# Mutations in a minibinder against SpoVG

The target is the bacterial septation protein SpoVG.

Target sequence: MSGIEITEIKIYPFDTSGVGGKTLAMAEITVNNALLIRGFRVIQTKSGGLFVGFPSVKGKDGKWRDQVAAIDNLAQTTIRDRIIEEYKNYGA

Starting binder sequence: MKVNREAARYVFDVMSGQLIGEDKEELIRLFTALVSNGFSEKDYIKFAKFVGEPNDEAAEDTILNQ

Predicted structure:
Amino acid sequence: MSGIEITEIKIYPFDTSGVGGKTLAMAEITVNNALLIRGFRVIQTKSGGLFVGFPSVKGKDGKWRDQVAAIDNLAQTTIRDRIIEEYKNYGA
Amino acid sequence: MKVNREAARYVFDVMSGQLIGEDKEELIRLFTALVSNGFSEKDYIKFAKFVGEPNDEAAEDTILNQ
């Protein structure tokens, strides 16, 4: 059991692969019916697999920096697996 | 490319808080044109090209190194 409960996931399909992008969707999660986190991305890797980008901001130096991070490995895999599962169920 | 207005609005709302300076100005210009033209496919493609880059270059390196 993870140290968090994901009580809702919303997928916003936005597939950019046809125009050379790697983003397939954005997502948001609700944790413990209490905390909404927006700005996750479902990203297609070069090998064709899926990866979940955590919410981040782009600094003046042009680098993206995460604003939300899972510091527990189980929480990280729970969030990634749940978002990917929900994305796949949405169809693509 | 299939137009999804709800998703485009969500992407705009989120990224408008993620970008600054010229990047934010370009996001606004592209989305404003998209809305003004009724979410035409041409404007949707331009918007999608701008927003479709990954927001974490290190994530791709991590995947490749696993």
């Amino acid at each position: 059991m993870s140290g968090i409960e994901i009580t809702e996931i919303k997928i916003y399909p936005f597939d950019t692969s046809g125009v050379g992008g790697k983003t397939l969707a954005m997502a948001e999660i609700t944790v413990n019916n209490a905390l909404l986190i927006r700005g996750f991305r479902v990203i297609q890797t070069k090998s064709g697999g899926l990866f979940v980008g955590f919410p981040s901001v782009k600094g003046k130096d042009g680098k993206w920096r995460d604003q939300v991070a899972a510091i527990d490995n189980l929480a990280q895999t729970t969030i990634r697996d749940r978002i990917i599962e929900e994305y796949k169920n949405y169809g693509a | 490319m299939k137009v999804n207005r709800e998703a485009a609005r969500y992407v705009f709302d989120v990224m408008s808080g993620q970008l600054i300076g010229e990047d934010k100005e370009e996001l606004i210009r592209l989305f404003t044109a998209l809305v003004s033209n009724g979410f035409s496919e041409k404007d949707y493609i331009k918007f999608a090209k701008f927003v479709g880059e990954p927001n974490d270059e290190a994530a791709e390196d991590t995947i490749l190194n696993q």

All structures and binding outcomes here are predictions from a computed model of the interface, not measurements.

Design 1. The starting binder is the first template, meaning the best design so far. Tyr10→Glu replaces a helix 1 tyrosine that lies against target Tyr12, Met26, Glu28 and Arg38 and hydrogen-bonds to Glu28 and the Gly39 backbone. Predicted affinity decreases, and the template keeps Tyr10. The glutamate still touches target Tyr12 and forms a salt bridge with Arg38, but it loses Met26 and the hydrogen bonds. These losses, with a negative charge now beside target Glu28, probably outweigh the new ion pair.

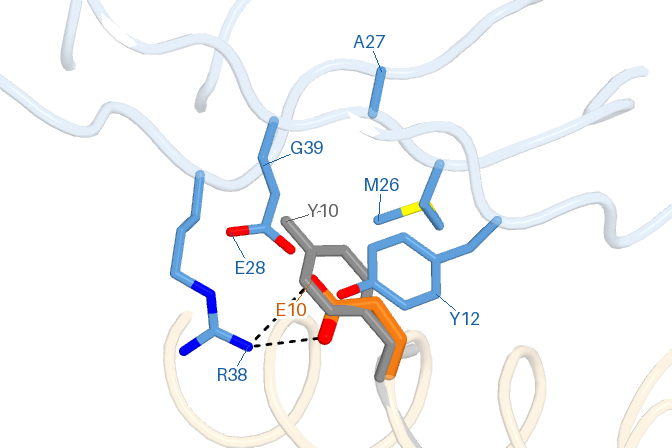
Tyr10→Glu beside target Tyr12, Met26, Glu28, Arg38 and Gly39, with the old side chain gray, the new one orange and target residues blue. Each close-up shows one of several predicted models, with close polar atoms joined by dashes; the description keeps to bonds found in a majority of the models.

Design 2. Leu19→Lys alters the binder loop after helix 1, where leucine rests on target Lys58 and Trp64. Predicted affinity is much lower, so Leu19 stays. The lysine only grazes Trp64, while binder Ile45 loses target Val19 and binder Val51 loses its backbone hydrogen bond to target Arg41. A charged side chain is likely a poor substitute for nonpolar cover on the tryptophan ring.

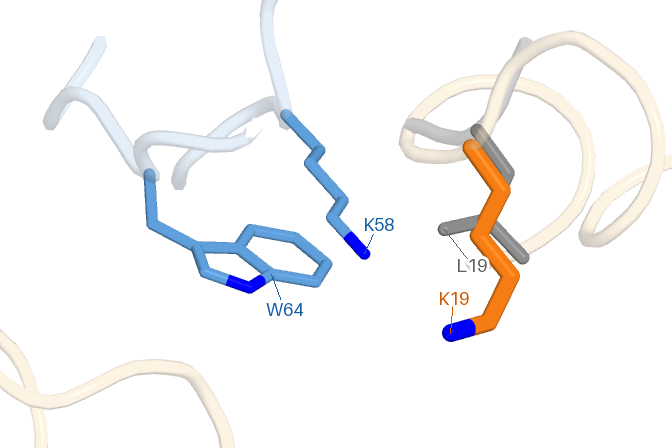
Leu19→Lys with target Lys58 and Trp64.

Design 3. Asn55→Arg changes a helix 3 residue that hydrogen-bonds to target Ser56 and touches Trp64. Predicted affinity increases, and this design becomes the template. Arginine keeps both interactions and also packs against target Arg41, despite their like charges. Binder Glu60 gains a salt bridge to that arginine and binder Asp23 packs against target Lys58, while the Ile45 and Val51 interactions lost in design 2 disappear here too. The added packing and ion pair plausibly outweigh the repulsion.

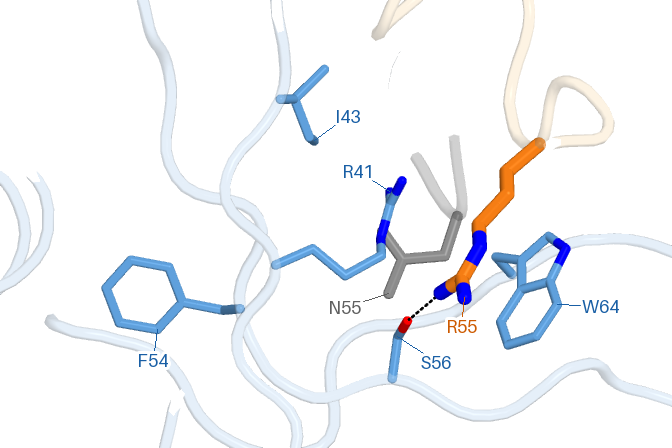
Asn55→Arg among target Arg41, Ile43, Phe54, Ser56 and Trp64.

Design 4. Ala59→Tyr enlarges a helix 3 residue that has no stable target contact in the template. Predicted affinity is essentially unchanged, and the mutation is not retained. The ring merely brushes target Phe51 and Asp66, apparently burying too little surface to matter.

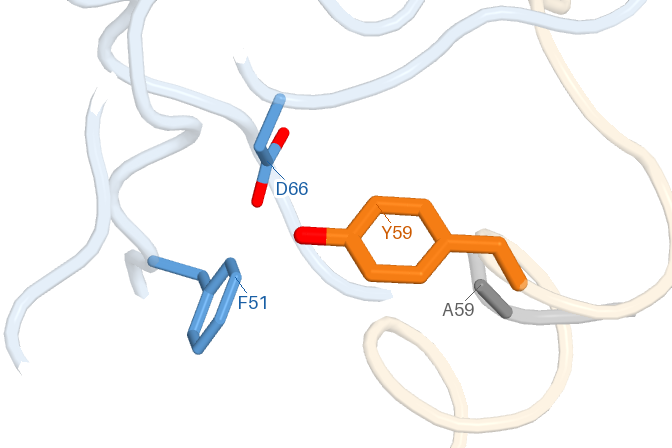
Ala59→Tyr with target Phe51 and Asp66.

Design 5. Val14→Gln and Gln18→Tyr both fall in helix 1. Val14 contacts target Met26 and Gly39, while Gln18 lies against target Ser56 and Trp64 and hydrogen-bonds to the backbones of Ser56 and Lys58. Predicted affinity decreases sharply, and the template stands. Gln14 keeps the valine's partners; Tyr18 adds target Val57 and keeps the main-chain bond to Lys58, but loses the bond to Ser56. Binder Asp23 also stops packing against target Lys58. The missing hydrogen bond or a polar amide against target Met26 could be responsible, but the effects cannot be separated.

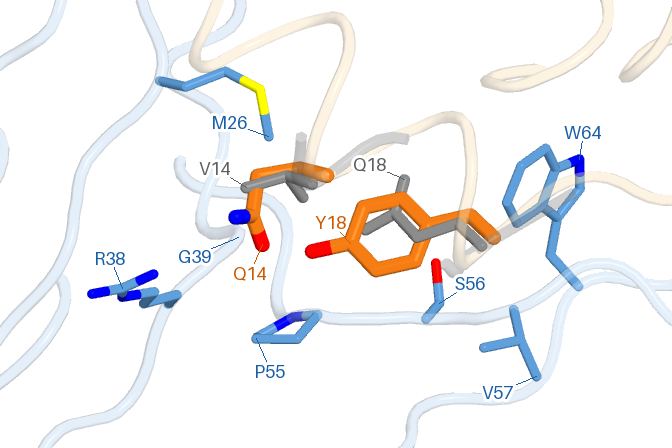
Val14→Gln and Gln18→Tyr with target Met26, Gly39, Ser56, Val57 and Trp64.

Design 6. Ala7→Phe replaces a helix 1 methyl group that sits against target Tyr12 and Phe14. Predicted affinity is lower, and alanine remains. The phenylalanine touches target Tyr12 and Pro13 but not Phe14. Binder Glu6 no longer packs against target Tyr12, nor binder Tyr10 against target Glu28 and Arg38, although helix 3 regains contacts with target Val19 and Lys22. The bulky ring seems to disturb the seating of helix 1.

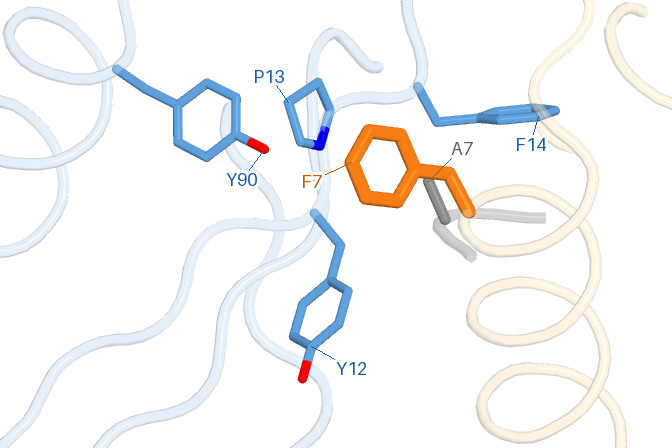
Ala7→Phe beside target Tyr12, Pro13, Phe14 and Tyr90.

Design 7. Arg55→Thr shortens the binder side chain that contacts target Arg41 and Trp64 and hydrogen-bonds to Ser56. With threonine, predicted affinity decreases, so the template keeps Arg55. Of those partners only Trp64 remains, and binder Glu60 loses its salt bridge and Asp23 its packing. New contacts from binder Met15 to target Met26 and from binder Gln18 to target Arg41 do not appear to compensate. Threonine is probably too short to span this site.

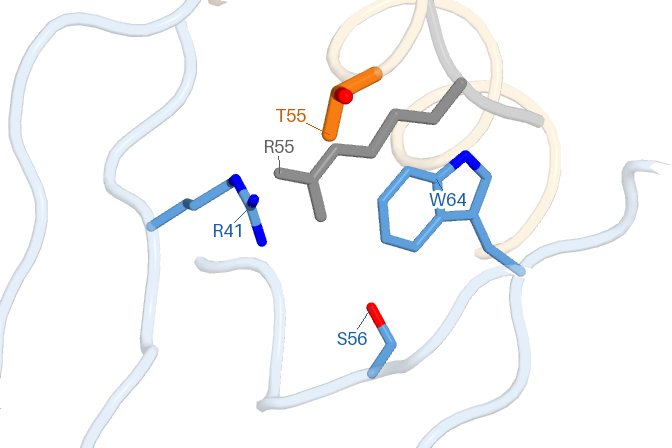
Arg55→Thr with target Arg41, Ser56 and Trp64.

Design 8. Glu60→Asn and Leu64→Tyr alter the end of helix 3, where Glu60 pairs with target Arg41 and Leu64 touches target Ile43 and Thr45. Predicted affinity stays about the same, and neither mutation is kept. Asn60 has no stable partner, and Tyr64 only skims target Gln76. The original contacts may therefore contribute little, which argues against the Glu60 salt bridge as the main source of the gain in design 3.

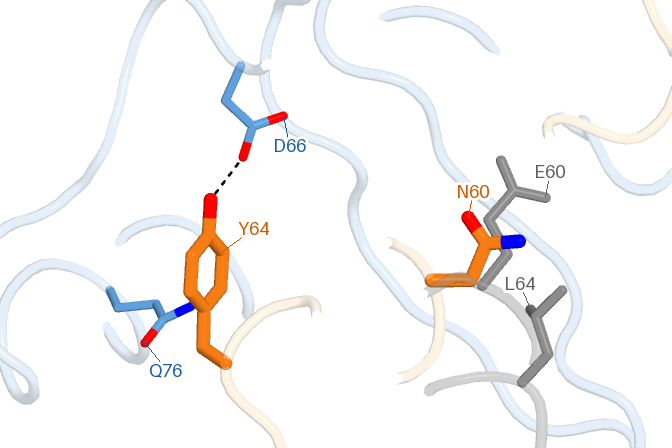
Glu60→Asn and Leu64→Tyr with target Asp66 and Gln76, the old binder superimposed on the new pose.

Design 9. Pro54→Met and Arg55→Leu change neighbors in helix 3. Pro54 has no lasting target contact, whereas Arg55 engages target Arg41, Ser56 and Trp64. Predicted affinity is higher, and both mutations enter the template. The binder shifts: Leu55 nestles against target Thr23, Met26 and Arg41, while Met54 lightly touches target Lys58 and Trp64. Binder Met15 gains target Met26, and binder Asp56 meets target Gly21 and hydrogen-bonds to the Lys22 backbone; the binder's Glu60 salt bridge and Asp23 packing are lost. Leucine may supply nonpolar packing without charge repulsion, and removing proline may free the backbone, but neither mutation is tested alone.

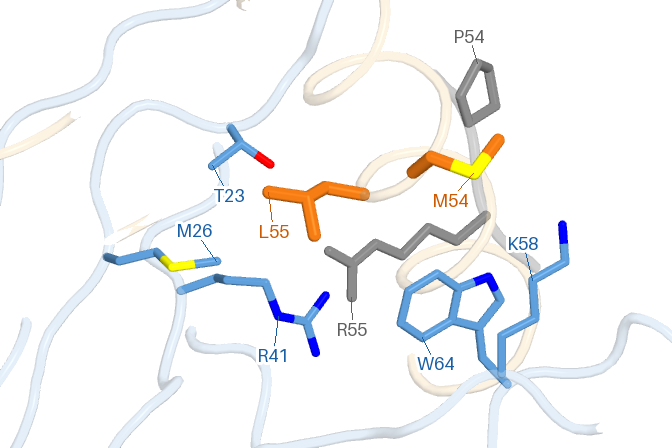
Pro54→Met and Arg55→Leu with target Thr23, Met26, Arg41, Lys58 and Trp64, the old binder superimposed on the new pose.

Design 10. Glu6→Arg reverses the charge of a helix 1 residue that forms a salt bridge with target Lys10 and touches Tyr12. There is no appreciable change in predicted affinity, and Glu6 stays. Arginine keeps the Tyr12 contact without the salt bridge, and binder Asp61 and Thr62 lose their packing against target Lys63 and Trp64, respectively. These lost interactions appear dispensable.

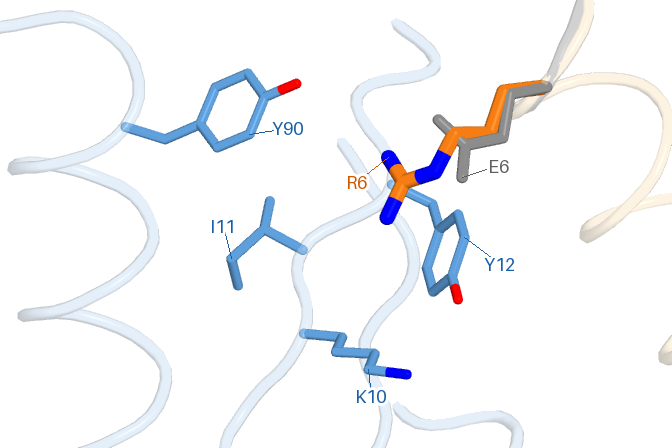
Glu6→Arg near target Lys10, Ile11, Tyr12 and Tyr90.

Design 11. Asp13→Phe in helix 1 accompanies Ile45→Thr in helix 3; the original residues only graze target Arg38 and Val19, respectively. Predicted affinity is about level with that of the template, which is retained. Phe13 now lies against target Arg38, and Thr45 remains marginal. Binder Val14 loses its own contact with Arg38, so the ring may simply trade one contact for another. Binder Asp61 and Thr62 loosen as in design 10.

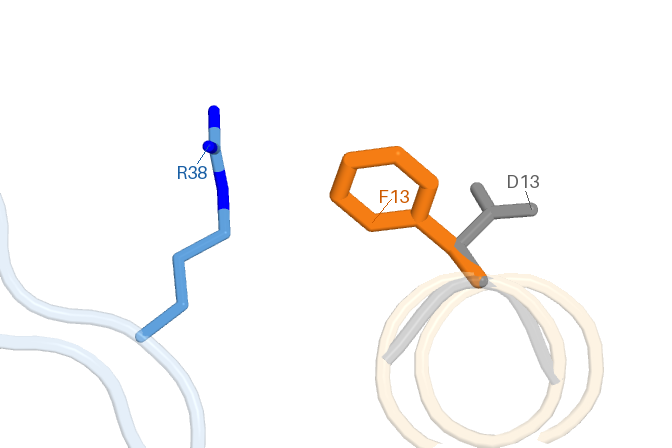
Asp13→Phe with target Arg38.

Design 12. Met15→Leu changes a helix 1 residue resting on target Met26, and Leu19→Phe changes the loop residue on target Lys58 and Trp64. For the pair, predicted affinity is lower, and both are dropped. Leu15 scarcely reaches Met26, and Phe19 keeps only Trp64. Binder Leu55, Gln18 and Asp61 lose target Met26, Trp64 and Lys63, respectively, although contacts form with target Gly59, Phe51 and Ile43. Thinner packing around target Met26 is a plausible cause, but either mutation could contribute.

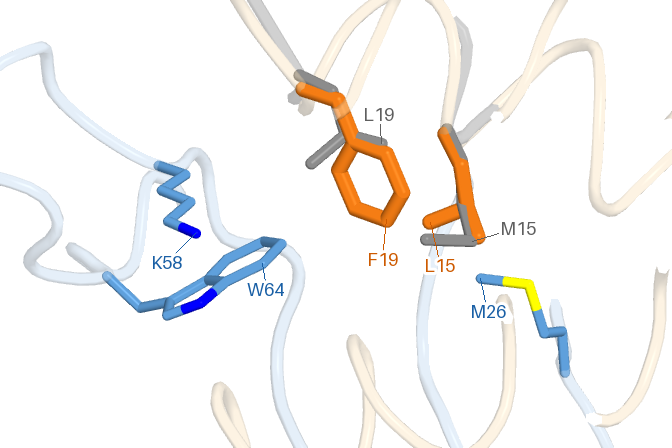
Met15→Leu and Leu19→Phe with target Met26, Lys58 and Trp64.

Design 13. Leu19→Met again replaces the leucine that touches target Lys58 and Trp64. Predicted affinity holds roughly steady, and the template keeps leucine. Methionine loses Lys58 but stays against Trp64. Together with design 2, this suggests that nonpolar contact with the tryptophan is the main job of this position, although design 12 shows that keeping it does not guarantee the outcome.

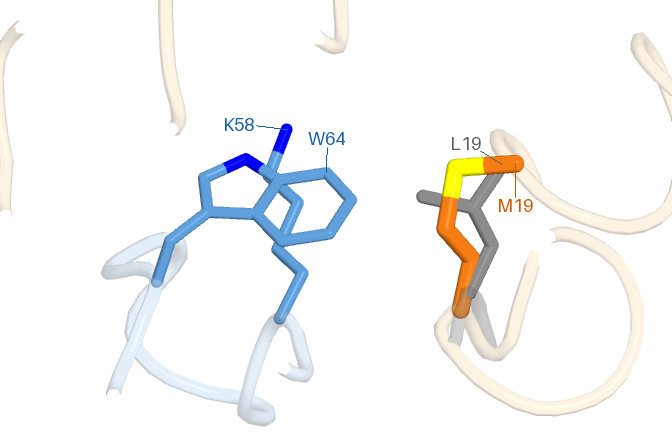
Leu19→Met beside target Lys58 and Trp64.

Design 14. Met1→Tyr changes the binder's N-terminal residue, which makes only glancing contact with target Asp15, Thr16 and Val19. Predicted affinity decreases, so Met1 is retained. The tyrosine finds no stable partner, and binder Thr62 loses target Trp64 and Asp66. These peripheral changes do not clearly explain the result.

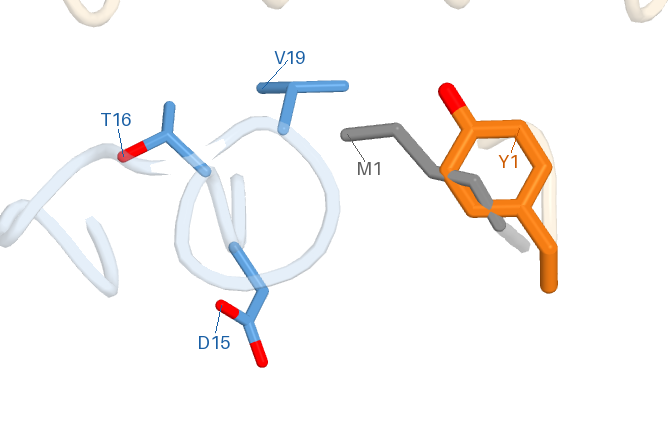
Met1→Tyr with target Asp15, Thr16 and Val19.

Design 15. Glu6→Trp replaces the binder's partner for target Lys10 and Tyr12, and Phe47→Ser removes a helix 3 ring that lies against target Phe14. Predicted affinity is far lower, and the template is unchanged. The model yields no reliable binding arrangement, so new contacts cannot be assigned. Because position 6 tolerates arginine, loss of Phe47 packing, at the interface or within the binder's fold, is a reasonable suspect, but the bulky tryptophan cannot be excluded.

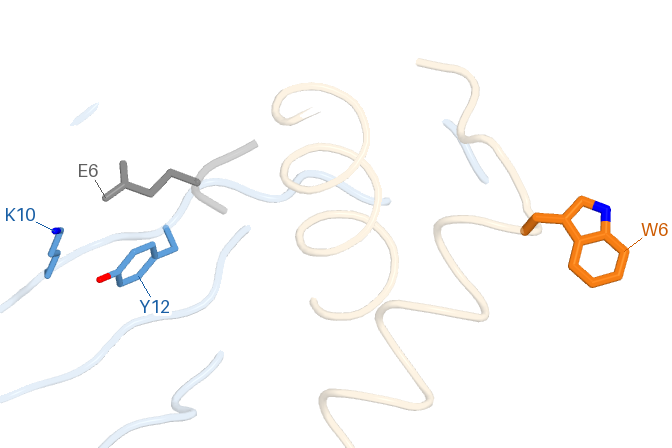
Glu6→Trp with target Lys10 and Tyr12, the variant superimposed on the template's pose.

Design 16. Leu55→Arg and Asp61→Asn both lie in helix 3. Leu55 contacts target Thr23, Met26 and Arg41, while Asp61 touches target Lys63 and Trp64 and hydrogen-bonds to the Trp64 backbone. Predicted affinity decreases, and neither mutation is adopted. Arg55 returns to target Ser56 and Trp64, close to the like charge of Arg41, and Asn61 makes no stable contact. Binder Val14, Met15 and Thr62 lose target Arg38, Met26 and Trp64, respectively, while binder Ala59 gains target Ile43. The result fits a preference for leucine at position 55, though the lost Asp61 interactions could also account for it.

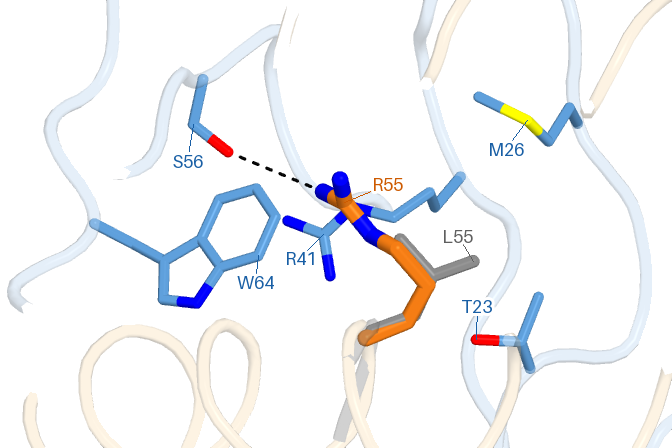
Leu55→Arg among target Thr23, Met26, Arg41, Ser56 and Trp64.

Design 9 is the best overall. It differs from the starting binder by Pro54→Met and Asn55→Leu, its predicted affinity is much higher, and its interface is modeled with confidence.

Final binder sequence: MKVNREAARYVFDVMSGQLIGEDKEELIRLFTALVSNGFSEKDYIKFAKFVGEMLDEAAEDTILNQ

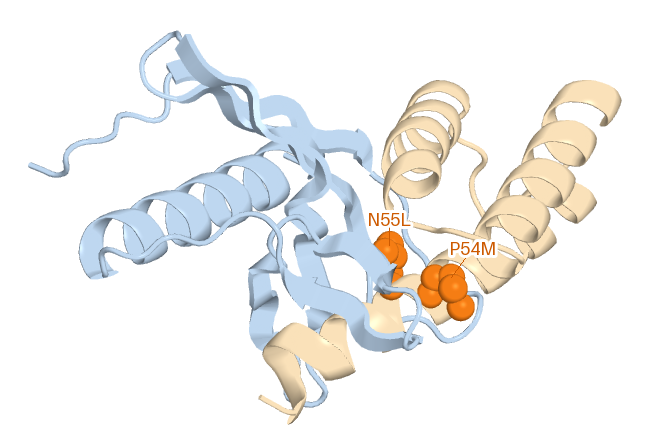
The final complex, with the target pale blue, the binder pale orange and the side chains changed by Pro54→Met and Asn55→Leu as orange spheres.

The predictions favor a binder that covers target Tyr12, Phe14, Met26 and Trp64 with largely nonpolar side chains and adds hydrogen bonds to the nearby target backbone. In binder helix 1, this means a small residue at position 7, a tyrosine at 10 that both packs and hydrogen-bonds, and probably Val14, Met15 and Gln18, each tested only alongside another mutation. Binder position 19 suits leucine or methionine against target Trp64.

In helix 3, the favored arrangement has binder Phe47 among the nonpolar residues around target Phe14, the binder's Met54 and Leu55 together, with the leucine against target Thr23, Met26 and Arg41, and possibly binder Asp61 bonding to the target backbone. The predictions disfavor bulk at binder position 7, a negative charge at 10, lysine at 19, threonine at 55 and, for unclear reasons, tyrosine at 1. Salt bridges from binder positions 6 and 60, and added rings at 13, 59 and 64, appear to offer little.